# Tuning a nanobody against a bacterial protease/amidase

The starting design is a nanobody that rests two of its loops, CDR1 and CDR3, against a patch of helices and loops on a bacterial intracellular protease/amidase. All structures and binding changes described here are computed predictions, not experimental observations.

Target: MAKNVLVPIADGSEDIETASIVDVLSRAGATVTVASVCALQITASNGLKLIADQLISECVNNSYDLIVLPGGMPGAEHLRDSKELVKMLKRQQEEGKLYAAICASPFVVLHHHGLLADRKATAYPGFAEQLENSDSIDSRVVVDKNCITSRGPGTAVEFALKLVEELYGEQKAKEIAEAMLVI

Starting nanobody: AVQLQASGGGFVQPGGSLRLSCAASGFKVRGFPTGWFRQAPGKEREFVSAISAGDGTTYYADSVKGRFTISRDNSKNTVYLQMNSLRAEDTATYYCAASLGDTLLSVDDASYWGQGTQVTVSS

This is the structural model for those sequences.
């Protein structure tokens, strides 16, 4: 059965994190939907122009095996403020399905909306120190139940490979890591 | 969740004093610039005062310098605005705000807003 993945984006989303998430999950065979909480065309935080597949409002009633949030500022703030995305994230957690965030988004989005309650997590330095559970803030990727978090652009590929492992298993993640010359 | 709870507003005569409190939850006030803005009816929200992350450098709008003092109590995770020598033109709804960036000097710098507390200065 195909795995459906939602990647929400906004003006100011992180270039490397967004690209790494989409690229690695597509290599795994996931059906990846990039959905904007702003206009269909956005400018990423370091200047890359991206065109989303859909607006987030068109995705609200869909079900996803994974919702994964890139970071970036002000991208994470725009994601935090999307009522549609927040509704989808809360439903994702309630249904026990995977949700994930990297860089600023673990604090700015997940923590803000209560989605890291009783979860170990990490984030970009500065934000990580603001998380309630600090036990794992130095780890590059943290998995706690159905929540996966990571630190920033330099951990983006490693983060995306962990998402593949959670969706498709360790062997699939290893195959993709080898093909991408990560290992 | 990040929340900022402003309190301490009220009615006061000109020349009086009030102390506003902004209790933060979901983040540590030492970690981000935190401060106060105000908005009178029919006017735009304007900067009043802020205290920087870390070292606690304070900033004030020209209209309040010498009359208002901002302070921070890290143990209570609360920022205060002591308002002395109040004037009729200080009448406004006062909002606590926090920035996720380096500064909090304009409305555009704010990443989080609290609910307002009303200050009314009247004879």

Residues are numbered sequentially along each chain, without an antibody numbering scheme. In CDR1, G26 and K28 make backbone hydrogen bonds to the target's H111 and Q130, while F32 lies against its F107, F127 and Q130. In CDR3, L100 meets a hydrophobic patch, S111 bonds to the target's E77 and R80, and Y112 leans on its R80 and H112.

Each candidate makes one change to the parent, the best design so far.

## 1. L100F

The binder's L100 nestles against the target's M73, V108 and F127. Does the nanobody attach better with phenylalanine here?

No, it is predicted to attach less well. No reliable pose emerges, but the rigid ring may fit this patch less comfortably than leucine.

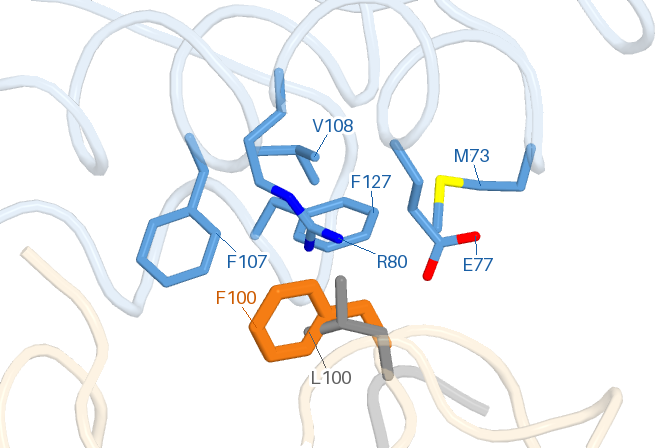
L100F beside the target's M73, V108 and F127, with the old side chain gray, the new one orange and target residues blue. In every panel, a dashed line is a polar contact in that particular model; the description keeps to bonds found in a majority of the models.

## 2. F27N

F27, in CDR1, only grazes the target's F107 and Q130. Does F27N make a weaker binder?

Yes, predicted binding is weaker, and the placement is uncertain. Such light contact hardly explains the loss, so perhaps the ring helps shape CDR1.

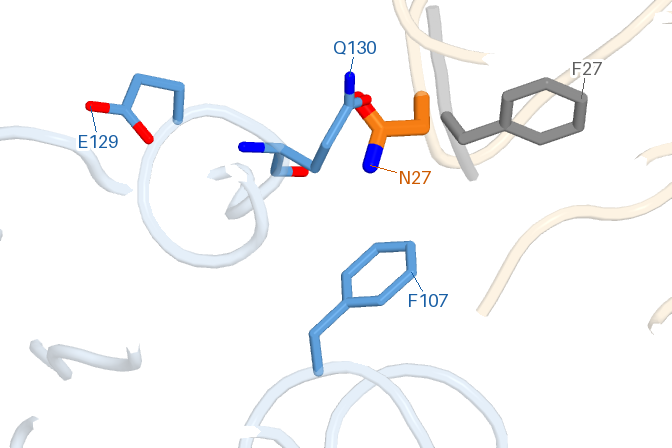
F27N laid onto the parent's pose, near the target's F107, E129 and Q130.

## 3. L100D

Could L100D, which replaces the leucine touching the target's M73, V108 and F127, weaken the interaction?

Yes, it is expected to. There is no dependable structure to inspect, but burying a charge among nonpolar side chains is usually costly.

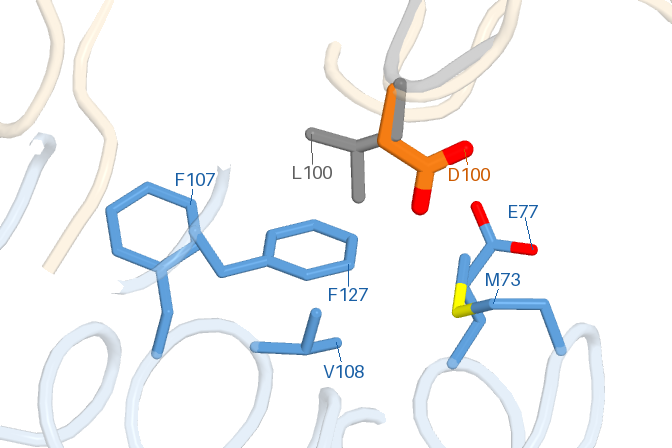
L100D overlaid on the parent's pose, with the target's M73, V108 and F127.

## 4. G101Y

G101, in CDR3, has no steady contact with the target. Would the nanobody hold on more firmly with tyrosine there?

Yes, the predicted hold is firmer. Y101 lies against the target's M73 and E77 and hydrogen-bonds to E77, so the gain probably comes from reaching surface that glycine leaves unused. G101Y is carried forward.

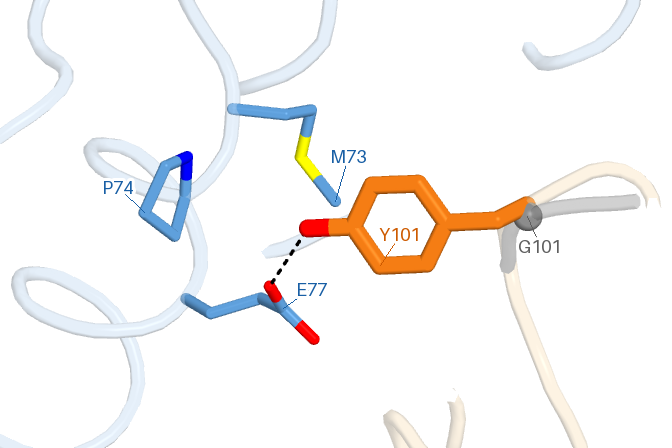
G101Y with the target's M73, P74 and E77.

## 5. F27Q

The binder's F27 still brushes the target's F107 and Q130. Does F27Q raise, lower or preserve binding?

It lowers predicted binding sharply, leaving no convincing pose. Glutamine, like asparagine, is a polar amide and may lack the hydrophobic bulk this loop needs.

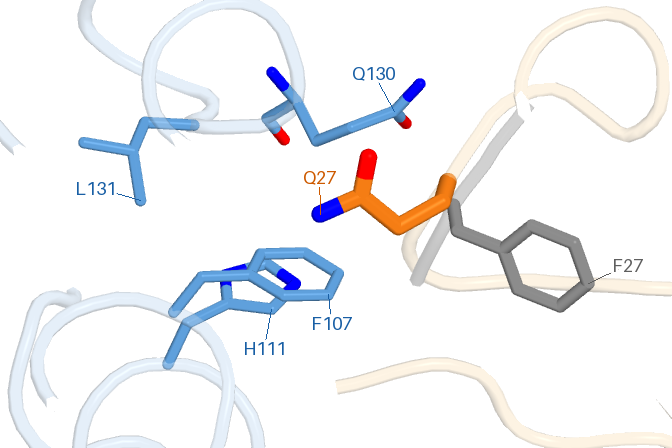
F27Q placed on the parent's pose, near the target's F107, H111 and Q130.

## 6. S111D

The binder's S111 hydrogen-bonds to the target's E77 and, through its backbone, to R80. Does the nanobody attach better after S111D?

No, it is predicted to attach far less well. Its position is unresolved, but aspartate would replace a hydrogen-bond donor with a negative charge beside the acidic E77.

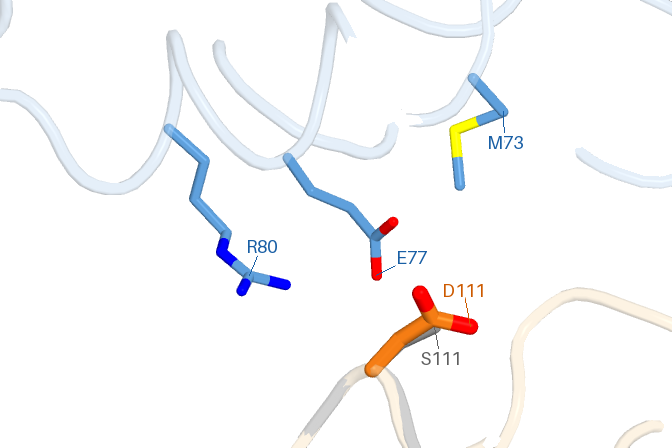
S111D laid onto the parent's pose, with the target's M73, E77 and R80.

## 7. F32W

In CDR1, F32 sits against the target's F107, F127 and Q130. Does F32W make this a weaker binder?

Yes, much weaker in the prediction, with no trustworthy pose. Tryptophan is still aromatic, which suggests that the trouble lies in its larger size or different shape.

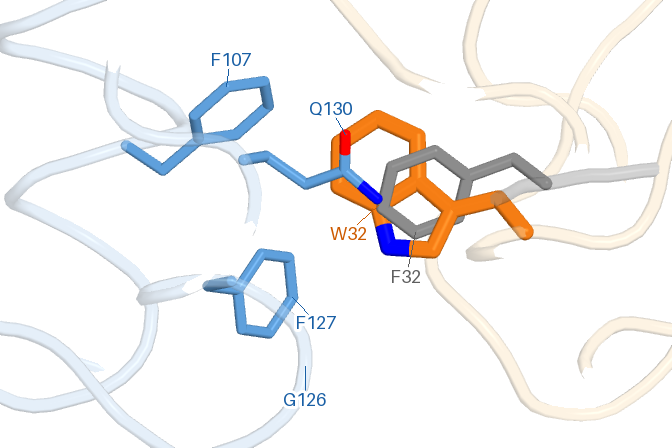
F32W among the target's F107, G126, F127 and Q130.

## 8. G26Y

G26, in CDR1, makes a backbone hydrogen bond to the target's H111. Could G26Y weaken the interaction?

That is unlikely, as it is predicted to strengthen it. Y26 keeps the backbone bond and rests against the target's H111 and E132, plausibly supplying packing that glycine cannot.

Hydrogen bonds also appear elsewhere, between the backbones of binder A1 and target H112, and from binder K28 to the backbone of target E129. G26Y joins G101Y in the parent.

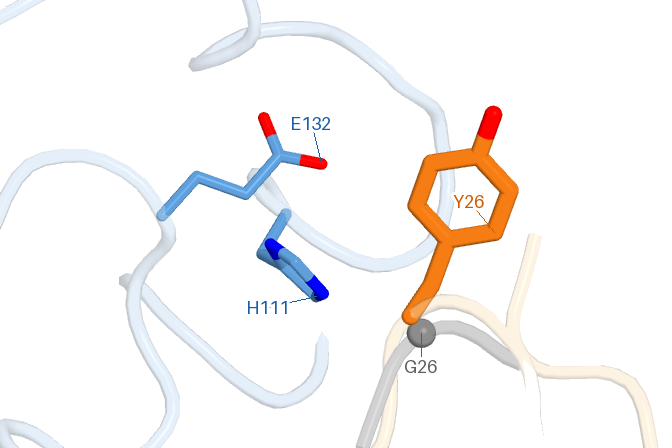
G26Y with the target's H111 and E132.

## 9. S111Y

The parent's S111 bonds to the target's E77 and R80. Would S111Y give a firmer hold?

No, the computed hold is far looser, and no clear pose emerges. Tyrosine keeps a hydroxyl but carries it on a long ring, probably too far out to stand in for serine.

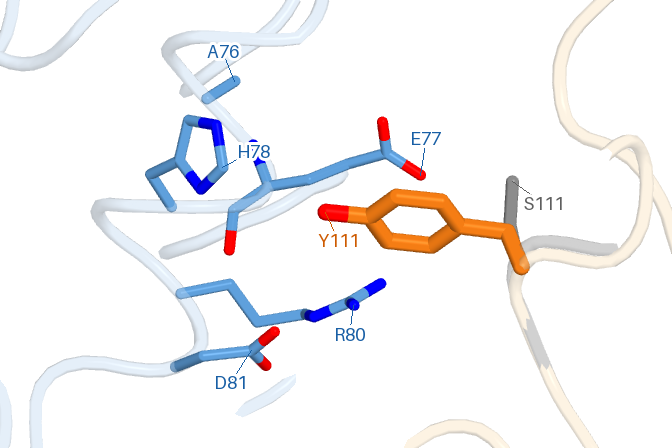
S111Y overlaid on the parent's pose, near the target's E77, H78, R80 and D81.

## 10. S111N

S111N puts a neutral amide in place of the serine that bonds to the target's E77 and R80. Does binding rise, fall or stay level?

It falls steeply in the prediction, without a reliable pose. Asparagine can donate hydrogen bonds, so that ability alone seems insufficient without serine's compact geometry.

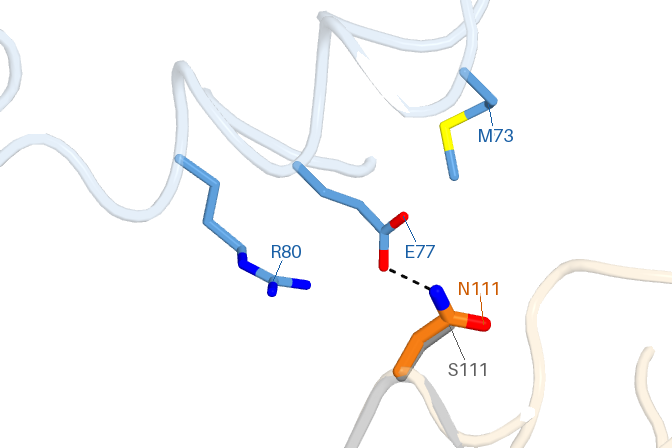
S111N beside the target's M73, E77 and R80.

## 11. L100D

In the parent carrying both new tyrosines, L100 touches the target's M73 and F127. Could L100D weaken the interaction in this setting?

Yes, it is expected to weaken it greatly. The placement is again uncertain, and the added contacts apparently cannot offset a charge facing hydrophobic surface.

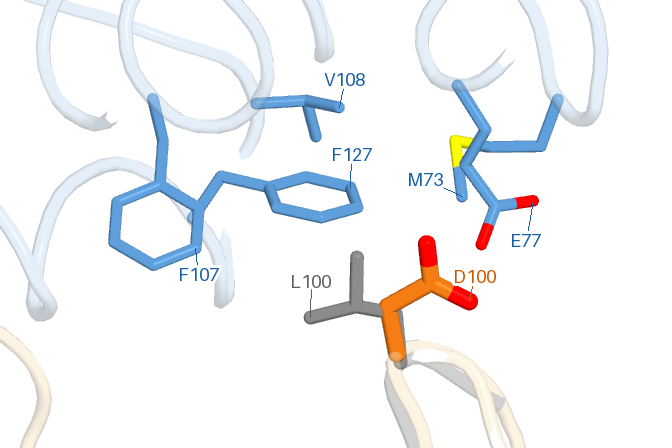
L100D placed on the parent's pose, with the target's M73, V108 and F127.

## 12. F27N

The binder's F27, now next to Y26, makes only glancing contact with the target's F107 and Q130. Would this parent hold on more firmly with F27N?

No, the predicted grip is far weaker, with no settled pose. The visible contacts still don't explain it, though a role for the ring in supporting CDR1 would fit.

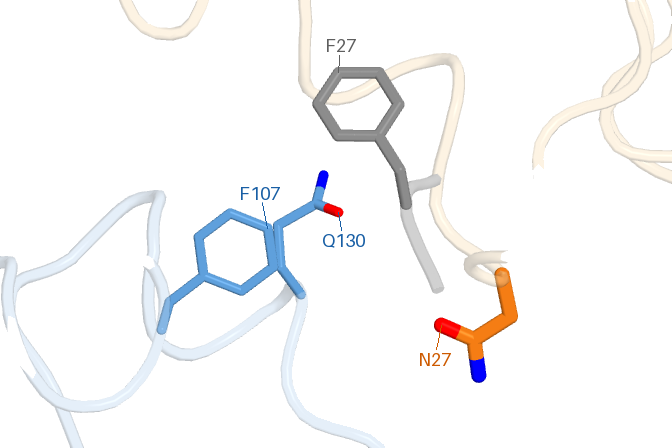
F27N laid onto the parent's pose, beside the target's F107 and Q130.

## 13. S111H

S111H swaps the binder's serine, partner to the target's E77 and R80, for an imidazole ring. Does that raise, lower or preserve binding?

It lowers computed binding substantially and leaves the pose in doubt. Histidine, aspartate, asparagine and tyrosine differ in chemistry but are all larger than serine, which points to limited room.

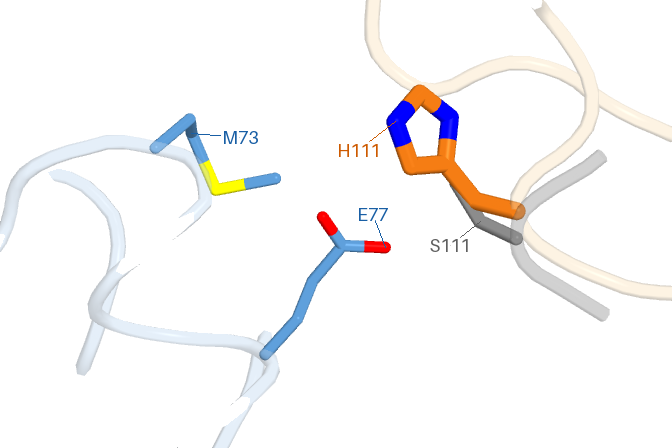
S111H with the target's M73 and E77.

## 14. L100I

The binder's L100 rests on the target's M73 and F127. Does the nanobody attach better with its isomer, isoleucine?

No, it is predicted to attach less well. I100 keeps both partners and also touches the target's E77, so the contacts alone don't explain the drop. Branching closer to the backbone may make for a poorer fit.

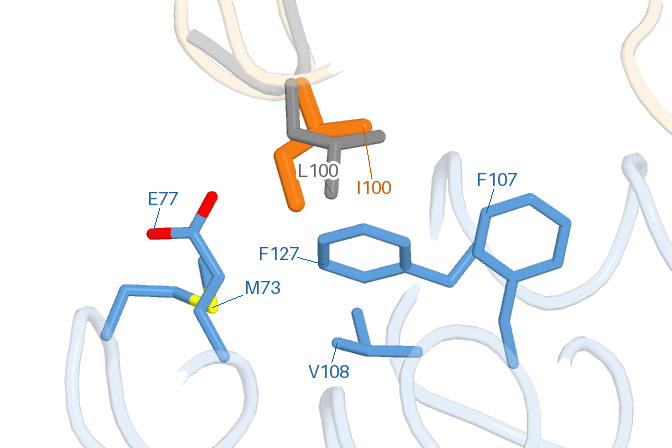
L100I beside the target's M73, E77 and F127.

## 15. Y112S

Y112, in CDR3, leans on the target's R80 and H112. Does Y112S make a weaker binder?

Yes, the modelled binding is far weaker. No dependable pose is available, but serine is probably too short to replace the broad ring against those two side chains.

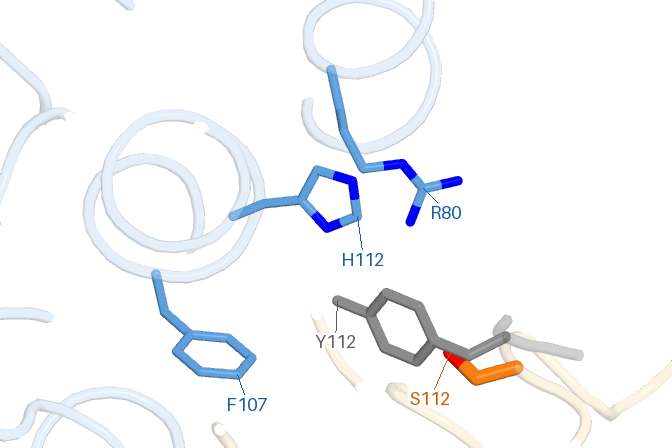
Y112S with the target's R80, F107 and H112.

## 16. R30S

R30, in CDR1, makes no lasting contact with the target. Could R30S weaken the interaction?

Probably not, since the prediction is for stronger binding. S30 makes no steady contact either, so the contacts offer no explanation. Removing a long, charged side chain might alter the loop's shape or electrostatics. R30S is kept.

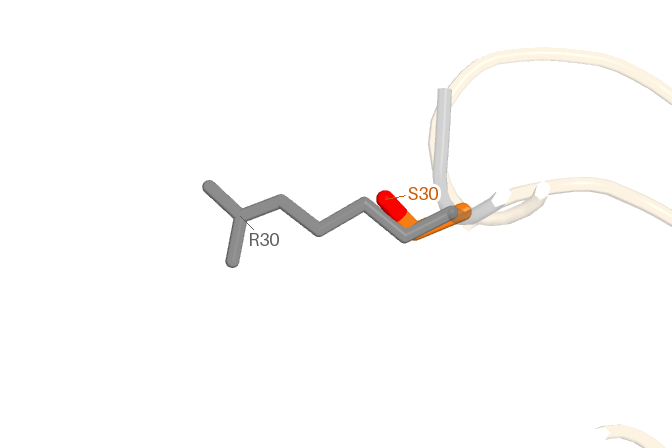
R30S, with no target residue close enough to be drawn.

## The best design

The best candidate combines G26Y, R30S and G101Y. It is predicted to bind far better than the starting design, with moderate confidence in the modelled interface.

Final nanobody: AVQLQASGGGFVQPGGSLRLSCAASYFKVSGFPTGWFRQAPGKEREFVSAISAGDGTTYYADSVKGRFTISRDNSKNTVYLQMNSLRAEDTATYYCAASLYDTLLSVDDASYWGQGTQVTVSS

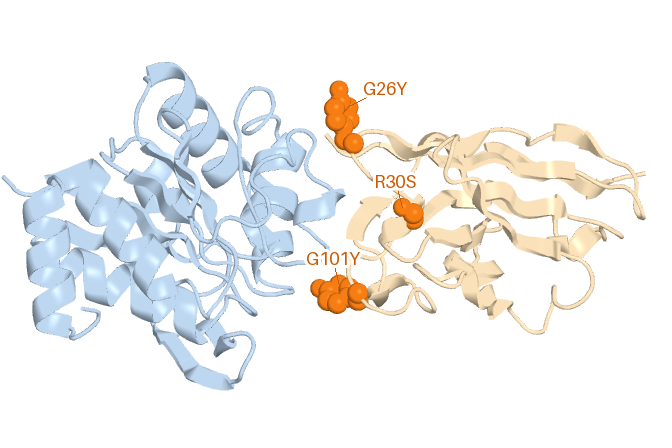
The final complex, with the target pale blue, the binder pale orange and the side chains that differ from the start as orange spheres.

## What this target wants

The predictions favor a closely fitted hydrophobic center, with the binder's L100 against the target's M73, V108 and F127, and the binder's F32 against the target's G126, F127 and Q130. Even the conservative L100I and F32W lose ground, as does aspartate or phenylalanine at 100.

Around that center, they favor aromatic rings. The binder's Y101 covers the target's M73 and E77, Y26 covers the target's H111 and E132, and Y112 rests on the target's H112. The binder's F27, which lies against the target's F107 in the final design, matters more than its initially light contact suggests.

They also favor serine at binder position 111, bonded to the target's E77 and R80, and serine over arginine at binder position 30, for reasons that remain unclear. On this computed evidence, the binder should avoid larger side chains at 111, polar amides at 27, and trading the ring at 112 for a small polar group.